The target is a transcriptional regulator from Natronolimnohabitans.

Target sequence: MGQLRTELYDSLSNHHRRRLLLELLTESPRTASISRVDDETERLEFHHVHLPKLDDYGFIEWHRSLCCIERGPRFDDARPILEQVAADTDRFSTCN

Starting nanobody (VHH), numbered sequentially along the chain: QVQLQESGGGLVQAGGSLRLSCAASGRTFSIEAMGWFRQAPGKEREFVAAIDWDDGTTYDADSVKGRFAISRDNAKNTVYLQMNSLKPEDTAVYYCAARVAEYDDGEEIYYLYWGQGTQVTVSS

This is the structural model for those sequences.
């Protein structure tokens, strides 16, 4: 079984990482911020756990000083699954 | 509410040099960092260089390392990109970017502002 598949499922297992990867389908580069999170712990985890994990996997490239992310060198490997997840998310979105 | 104005683009021969400038203006903002991205025809916008606003630490993409130098003038809220040894593959629209901190309704919010872009064309 491919290590890529394990890394991708790990990446998608967290809501913030999943949302970030889905947003990169339509817009890159993007701001790497969570302005709507009220919990300081979640903000710290985003910058100290989530962004480094995605960057280490190669799904994003993280430009820390600009707090900006681009699609990483392995993003295209993830794209088919991300597109499926995006289609499912849109189908189940009922609140605007 | 920050506006970024690039200047300094143009047509230059391969091996030549250009210096880009980008000035930030607006009301009540704090710059955290500024930088440059570029977008060649048919390609995605890509990172070129960035500079931390307070301590002046710089970051360069591998493709421009040793040829481009980013610098800043804090008093003028202006970032510069000195581009030397230009190659035809450096042809692109160059966009200024700024990370700005703003305080909004009990939250510190970071914005990434973009300039309109300036064309750089390197002829062989």
């Amino acid at each position: 079984m491919g290590q890529l598949r394990t890394e991708l499922y790990d990446s998608l297992s967290n809501h913030h990482r999943r949302r970030l990867l889905l947003e990169l389908l339509t817009e890159s580069p993007r701001t790497a911020s969570i302005s709507r999170v009220d919990d300081e712990t979640e903000r710290l985890e985003f910058h100290h756990v989530h962004l480094p994990k995605l960057d280490d996997y190669g799904f994003i490239e993280w430009h820390r000083s600009l707090c900006c992310i681009e699609r990483g060198p392995r993003f295209d490997d993830a794209r088919p699954i991300l597109e499926q997840v995006a289609a499912d998310t849109d189908r189940f979105s009922t609140c605007n | 509410q920050v506006q970024l104005q690039e200047s300094g683009g143009g047509l230059v021969q391969a091996g030549g040099s250009l210096r880009l400038s980008c000035a930030a203006s607006g009301r009540t903002f704090s710059i955290e960092a500024m930088g440059w991205f570029r977008q060649a025809p048919g390609k995605e916008r890509e990172f070129v260089a960035a500079i931390d606003w307070d301590d002046g630490t710089t970051y360069d993409a591998d493709s421009v390392k040793g040829r481009f130098a980013i610098s800043r003038d804090n008093a003028k809220n202006t970032v510069y990109l000195q581009m030397n040894s230009l190659k035809p593959e450096d042809t692109a629209v160059y966009y200024c970017a700024a990370r700005v901190a703003e305080y909004d309704d009990g939250e510190e919010i970071y914005y990434l502002y973009w300039g309109q872009g300036t064309q750089v064309t390197v002829s062989s």

All structures and changes in binding described here are computed predictions, not laboratory measurements.

## Trial 1: R99G

R99G weakens the modelled interaction, so the starting design stays the reference. In the binder's CDR3, R99 lies against target L66 and C67, whereas glycine only grazes L66. Binder Y110 now reaches C67, but apparently does not make up for the lost side chain.

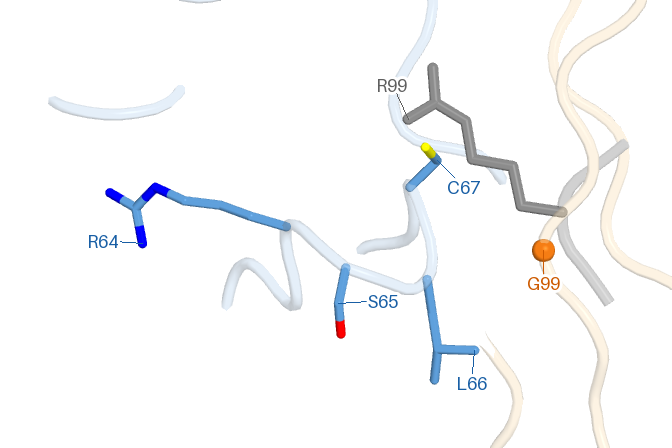
R99G near target S65, L66 and C67, with the old side chain gray, the new one orange and target residues blue. Throughout, dashed lines are the polar contacts of just the one model drawn; only those that persist from model to model count as bonds in the text.

## Trial 2: E107D

With E107D the modelled interaction is essentially unchanged, and the replacement is dropped. Neither acid at this CDR3 position holds a steady contact with the target. Elsewhere, binder F37 meets target H63 and binder L112 meets target L66, to no evident benefit.

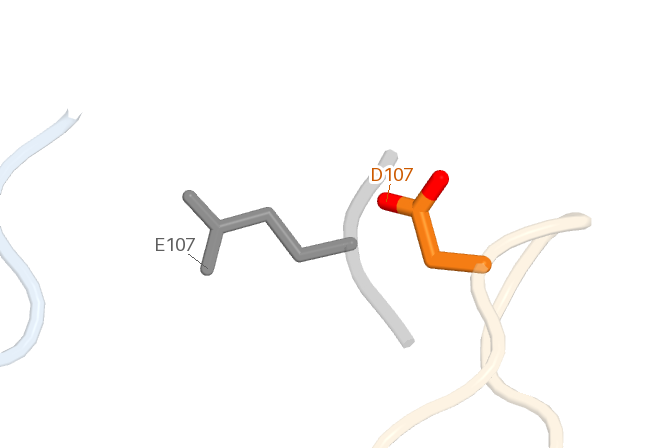
E107D, with the old binder laid onto the new pose and no target residue near enough to draw.

## Trial 3: A33V+M34V+R99V

The modelled interaction gets far weaker with A33V+M34V+R99V. In the reference, CDR1 residue A33 rests on target S65, its neighbour M34 skims target L66, and binder R99 covers L66 and C67. The variant cannot be placed with confidence. Branched valines may fit poorly here, but no single replacement can be blamed.

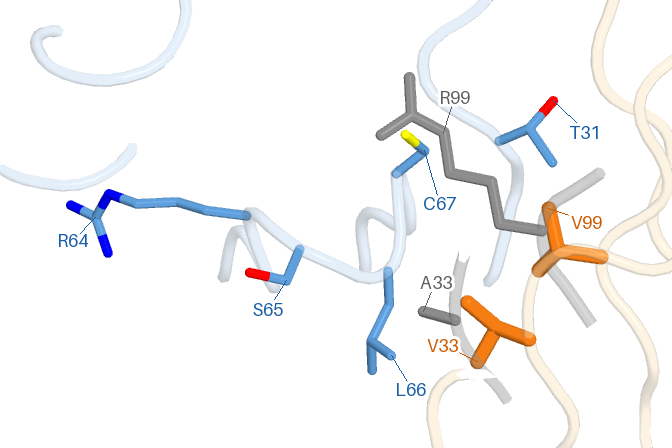
R99V and A33V beside target S65, L66 and C67.

## Trial 4: A33G+R99G+E107D

A33G+R99G+E107D strengthens the modelled interaction and becomes the reference. Where A33 simply leaned on target S65, G33 forms a backbone-to-backbone hydrogen bond with it. G99 lightly brushes target S65, L66 and C67, while binder E32 gains contact with C67 and binder Y110 with target H47 and C67.

Removing side chains plausibly lets the backbones approach. Since R99G alone was unfavourable and E107D neutral, A33G seems to matter, though it may need its companions.

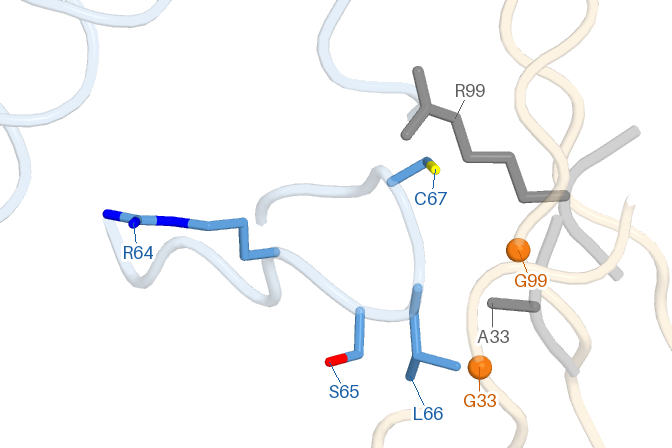
R99G and A33G beside target R64, S65, L66 and C67.

## Trial 5: Y110R

Y110R makes the modelled interaction much weaker. The CDR3 tyrosine nestles against target A32, S33, H47 and C67 and hydrogen-bonds to H47. With arginine the pose changes, and the new side chain ends up near target R43. Losing the ring's contacts and bringing positive charges together probably both cost something.

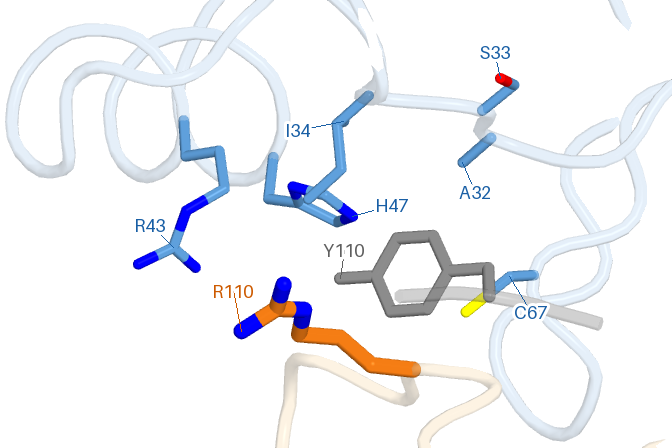
Y110R among target A32, S33, R43, H47 and C67.

## Trial 6: I51T

I51T leaves the modelled interaction about where it was and is not kept. Isoleucine and threonine at this CDR2 position both make only glancing contact with target S65, which may be why a smaller, more polar side chain matters so little.

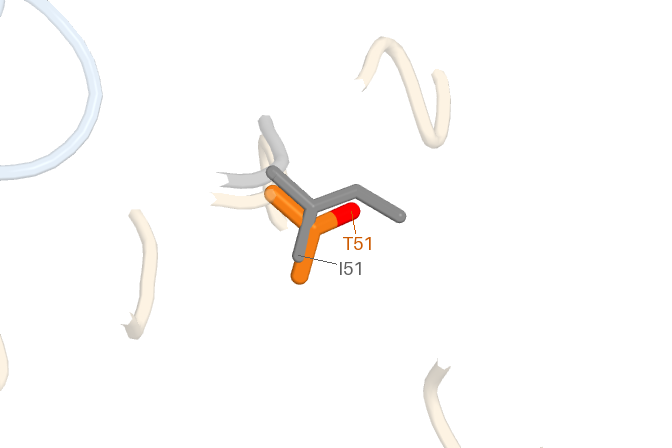
I51T, with no target residue close enough to be shown.

## Trial 7: A101L

A weaker modelled interaction follows from A101L. The CDR3 alanine just reaches target C67, while leucine, despite its size, finds no lasting contact. So small a difference in contacts does not really explain the loss.

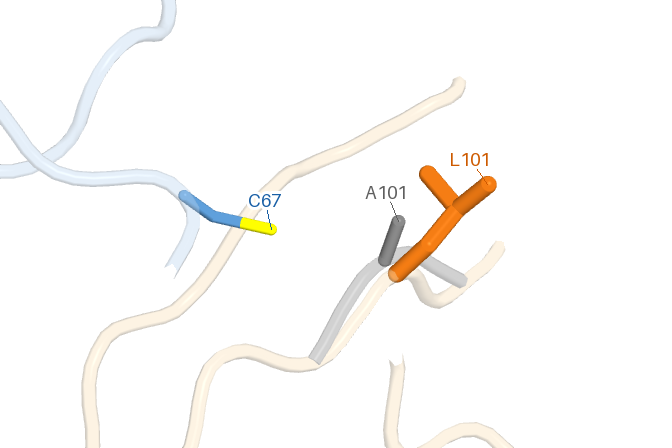
A101L near target C67.

## Trial 8: Y111R

The modelled interaction gets stronger with Y111R, which joins the reference. The CDR3 tyrosine grazes target T31, and arginine extends that light touch to L66 and C67. Binder F37 gains contact with target E70, while binder E32 loses its packing against C67 and binder F47 its packing against L66. The benefit may come from a resettling of the interface, since the arginine itself touches so lightly.

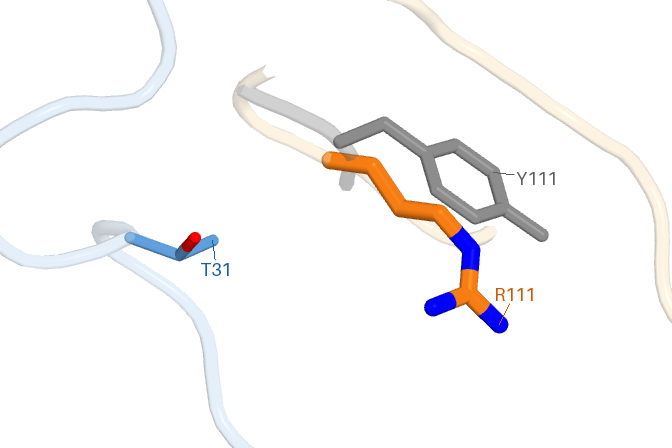
Y111R near target T31.

## Trial 9: D52L

D52L greatly weakens the modelled interaction. The CDR2 aspartate is only just in contact with target S65, yet with leucine no reliable pose emerges. A carboxylate can accept a hydrogen bond from serine and leucine cannot, so polarity may matter here, although the faint contact hardly accounts for so large an effect.

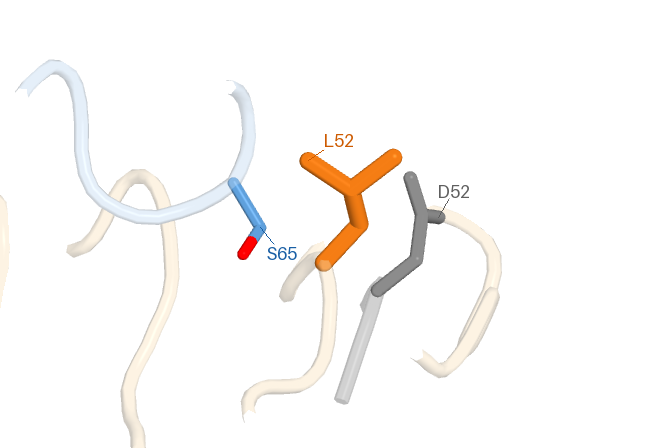
D52L beside target S65.

## Trial 10: Y110I

With Y110I the modelled interaction becomes far weaker. In the current reference Y110 sits against target C67, and isoleucine does too. The losses appear in the binder's framework, where F37 leaves target E70 and F47 loses its backbone hydrogen bond to that residue. A short, branched side chain may shift how the whole nanobody sits.

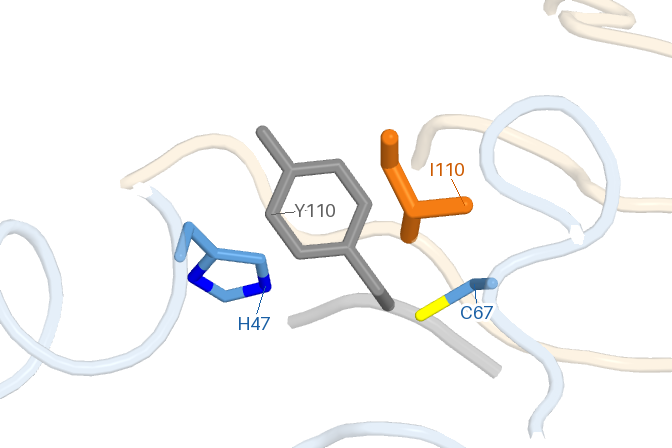
Y110I near target H47 and C67.

## Trial 11: Y110R

This time Y110R gives a stronger modelled interaction, and the variant becomes the reference. Arginine preserves the tyrosine's contact with target C67, and binder L112 now meets C67 too. Binder D107 comes near target E40, a pairing of like charges that is apparently tolerated.

The only sequence difference from trial 5 is the binder's R111. With it present, the tyrosine already lacked its hydrogen bond to target H47 and its broader packing, so there was probably less to lose.

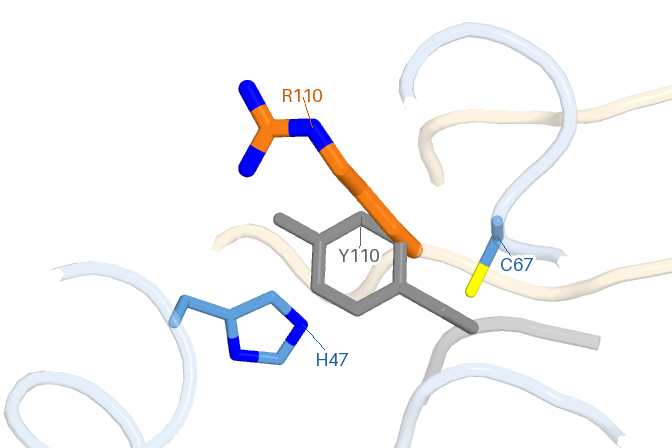
Y110R near target H47 and C67.

## Trial 12: G33A

Restoring alanine with G33A weakens the modelled interaction. A33 presses against target S65 and L66, but the backbone hydrogen bond to S65 disappears. Binder E32 also leaves S65, and binder D107 moves away from target E40. This isolates the value of glycine here and suggests that even a methyl group holds the backbones apart.

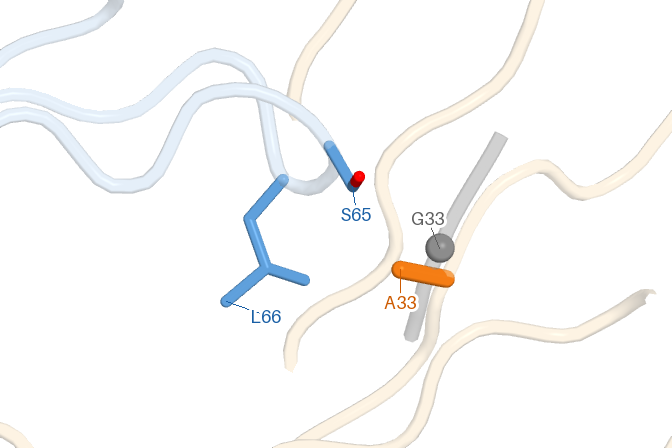
G33A beside target S65 and L66.

## Trial 13: G99I

The modelled interaction is much weaker after G99I. Glycine skims target S65, L66 and C67, whereas the isoleucine variant has no dependable placement. The starting design accommodated arginine here, so size alone is an incomplete explanation. Branching next to the backbone may be the difficulty, which would also fit the valine in trial 3.

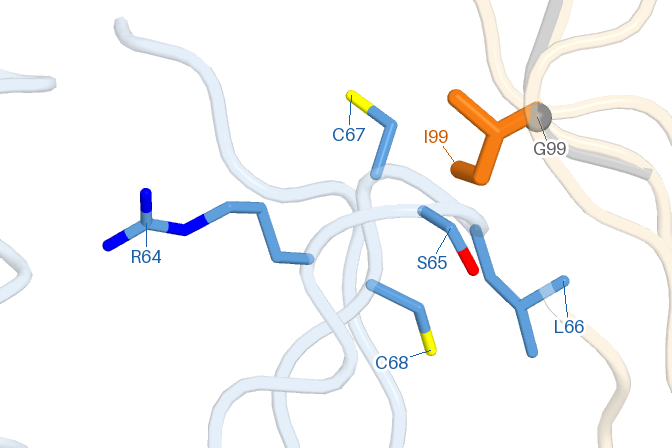
G99I, laid onto the earlier design's pose, beside target R64 through C68.

## Trial 14: A98M

A98M makes no appreciable difference to the modelled interaction and is not carried forward. Both side chains, at the start of CDR3, only brush target L66. Binder R110 gains contact with target H47 as binder L112 loses target C67, changes that may offset each other.

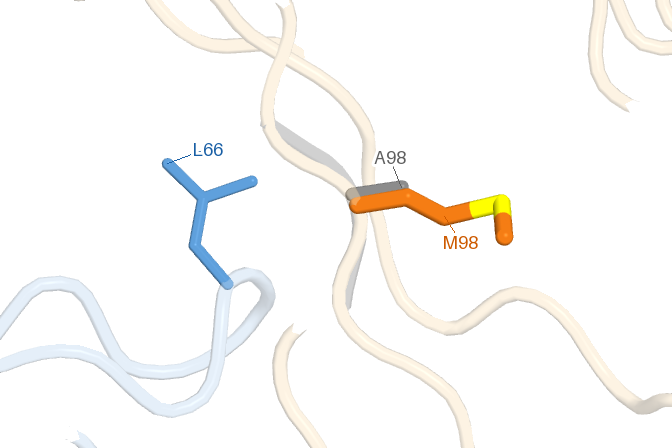
A98M near target L66.

## Trial 15: G35A

G35A leaves the modelled interaction far weaker. The CDR1 glycine scarcely meets target L66, while alanine bears directly on it. Meanwhile binder E32 loses target S65, and binder F37 loses target C68 and E70. The added methyl seems to act as a wedge, lifting neighbouring residues off the target.

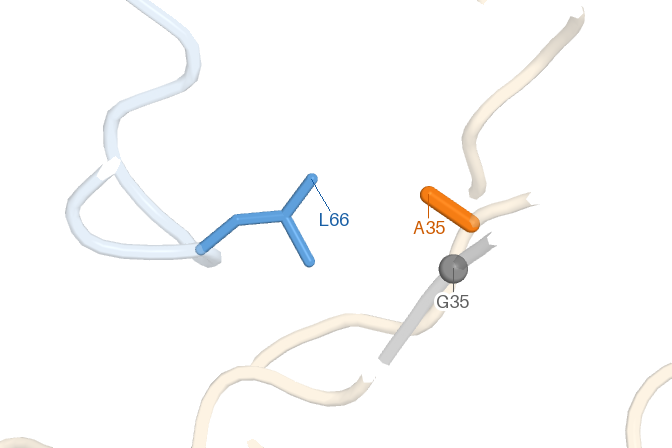
G35A beside target L66.

## Trial 16: E32Q

The modelled interaction holds steady with E32Q, and the reference stands. Glutamate and glutamine at this CDR1 position both lie against target S65, suggesting that the contact does not depend on charge.

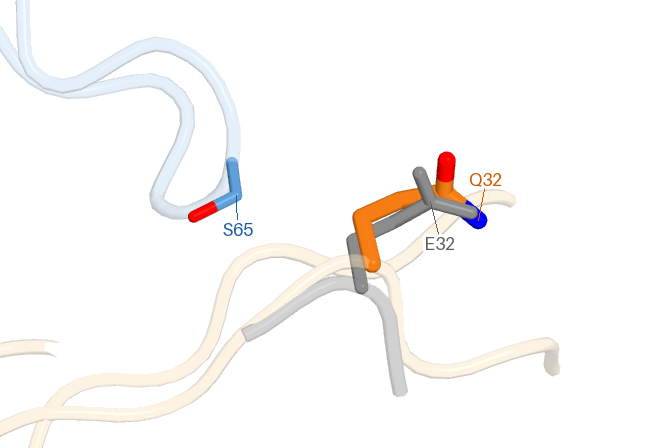
E32Q beside target S65.

## The final design

The best design is the reference from trial 11, carrying A33G+R99G+E107D+Y110R+Y111R. Its modelled interaction is far stronger than the starting design's, and its interface is predicted with confidence.

Final sequence: QVQLQESGGGLVQAGGSLRLSCAASGRTFSIEGMGWFRQAPGKEREFVAAIDWDDGTTYDADSVKGRFAISRDNAKNTVYLQMNSLKPEDTAVYYCAAGVAEYDDGDEIRRLYWGQGTQVTVSS

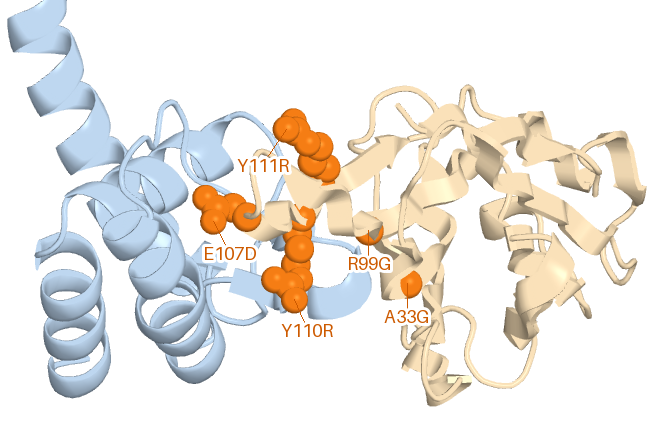
The whole final complex, with the target pale blue, the binder pale orange and the side chains that differ from the start as orange spheres.

## What this target wants

The predictions favour a binder that fits closely around target S65 through C68. That means glycine at binder position 33, for the backbone hydrogen bond to S65, and at 35, apparently to leave room for L66. Glycine at 99 suits the design containing G33, though it is unfavourable alone. Binder D52, which hydrogen-bonds to S65 in the final model, is best left polar.

In CDR3, the predictions favour arginine at 111 and, with that in place, arginine at 110 against target C67. Beside them, binder L112 lays a hydrophobic side chain across target T31, C67 and C68.

The binder's framework carries much of the remaining modelled interface, although no trial varies it. F37, R45 and W114 gather around target P29, with F37 also reaching target C68 and E70. The aromatic F47 rests on target H63 and makes a backbone hydrogen bond to E70, and the acidic E44 forms a salt bridge with target R71.

The predictions disfavour even a methyl group at binder positions 33 and 35, isoleucine at 99 or 110, leucine at 52 or 101, and arginine at 110 while 111 is still tyrosine. They are largely indifferent to the single replacements tried at 32, 51, 98 and 107.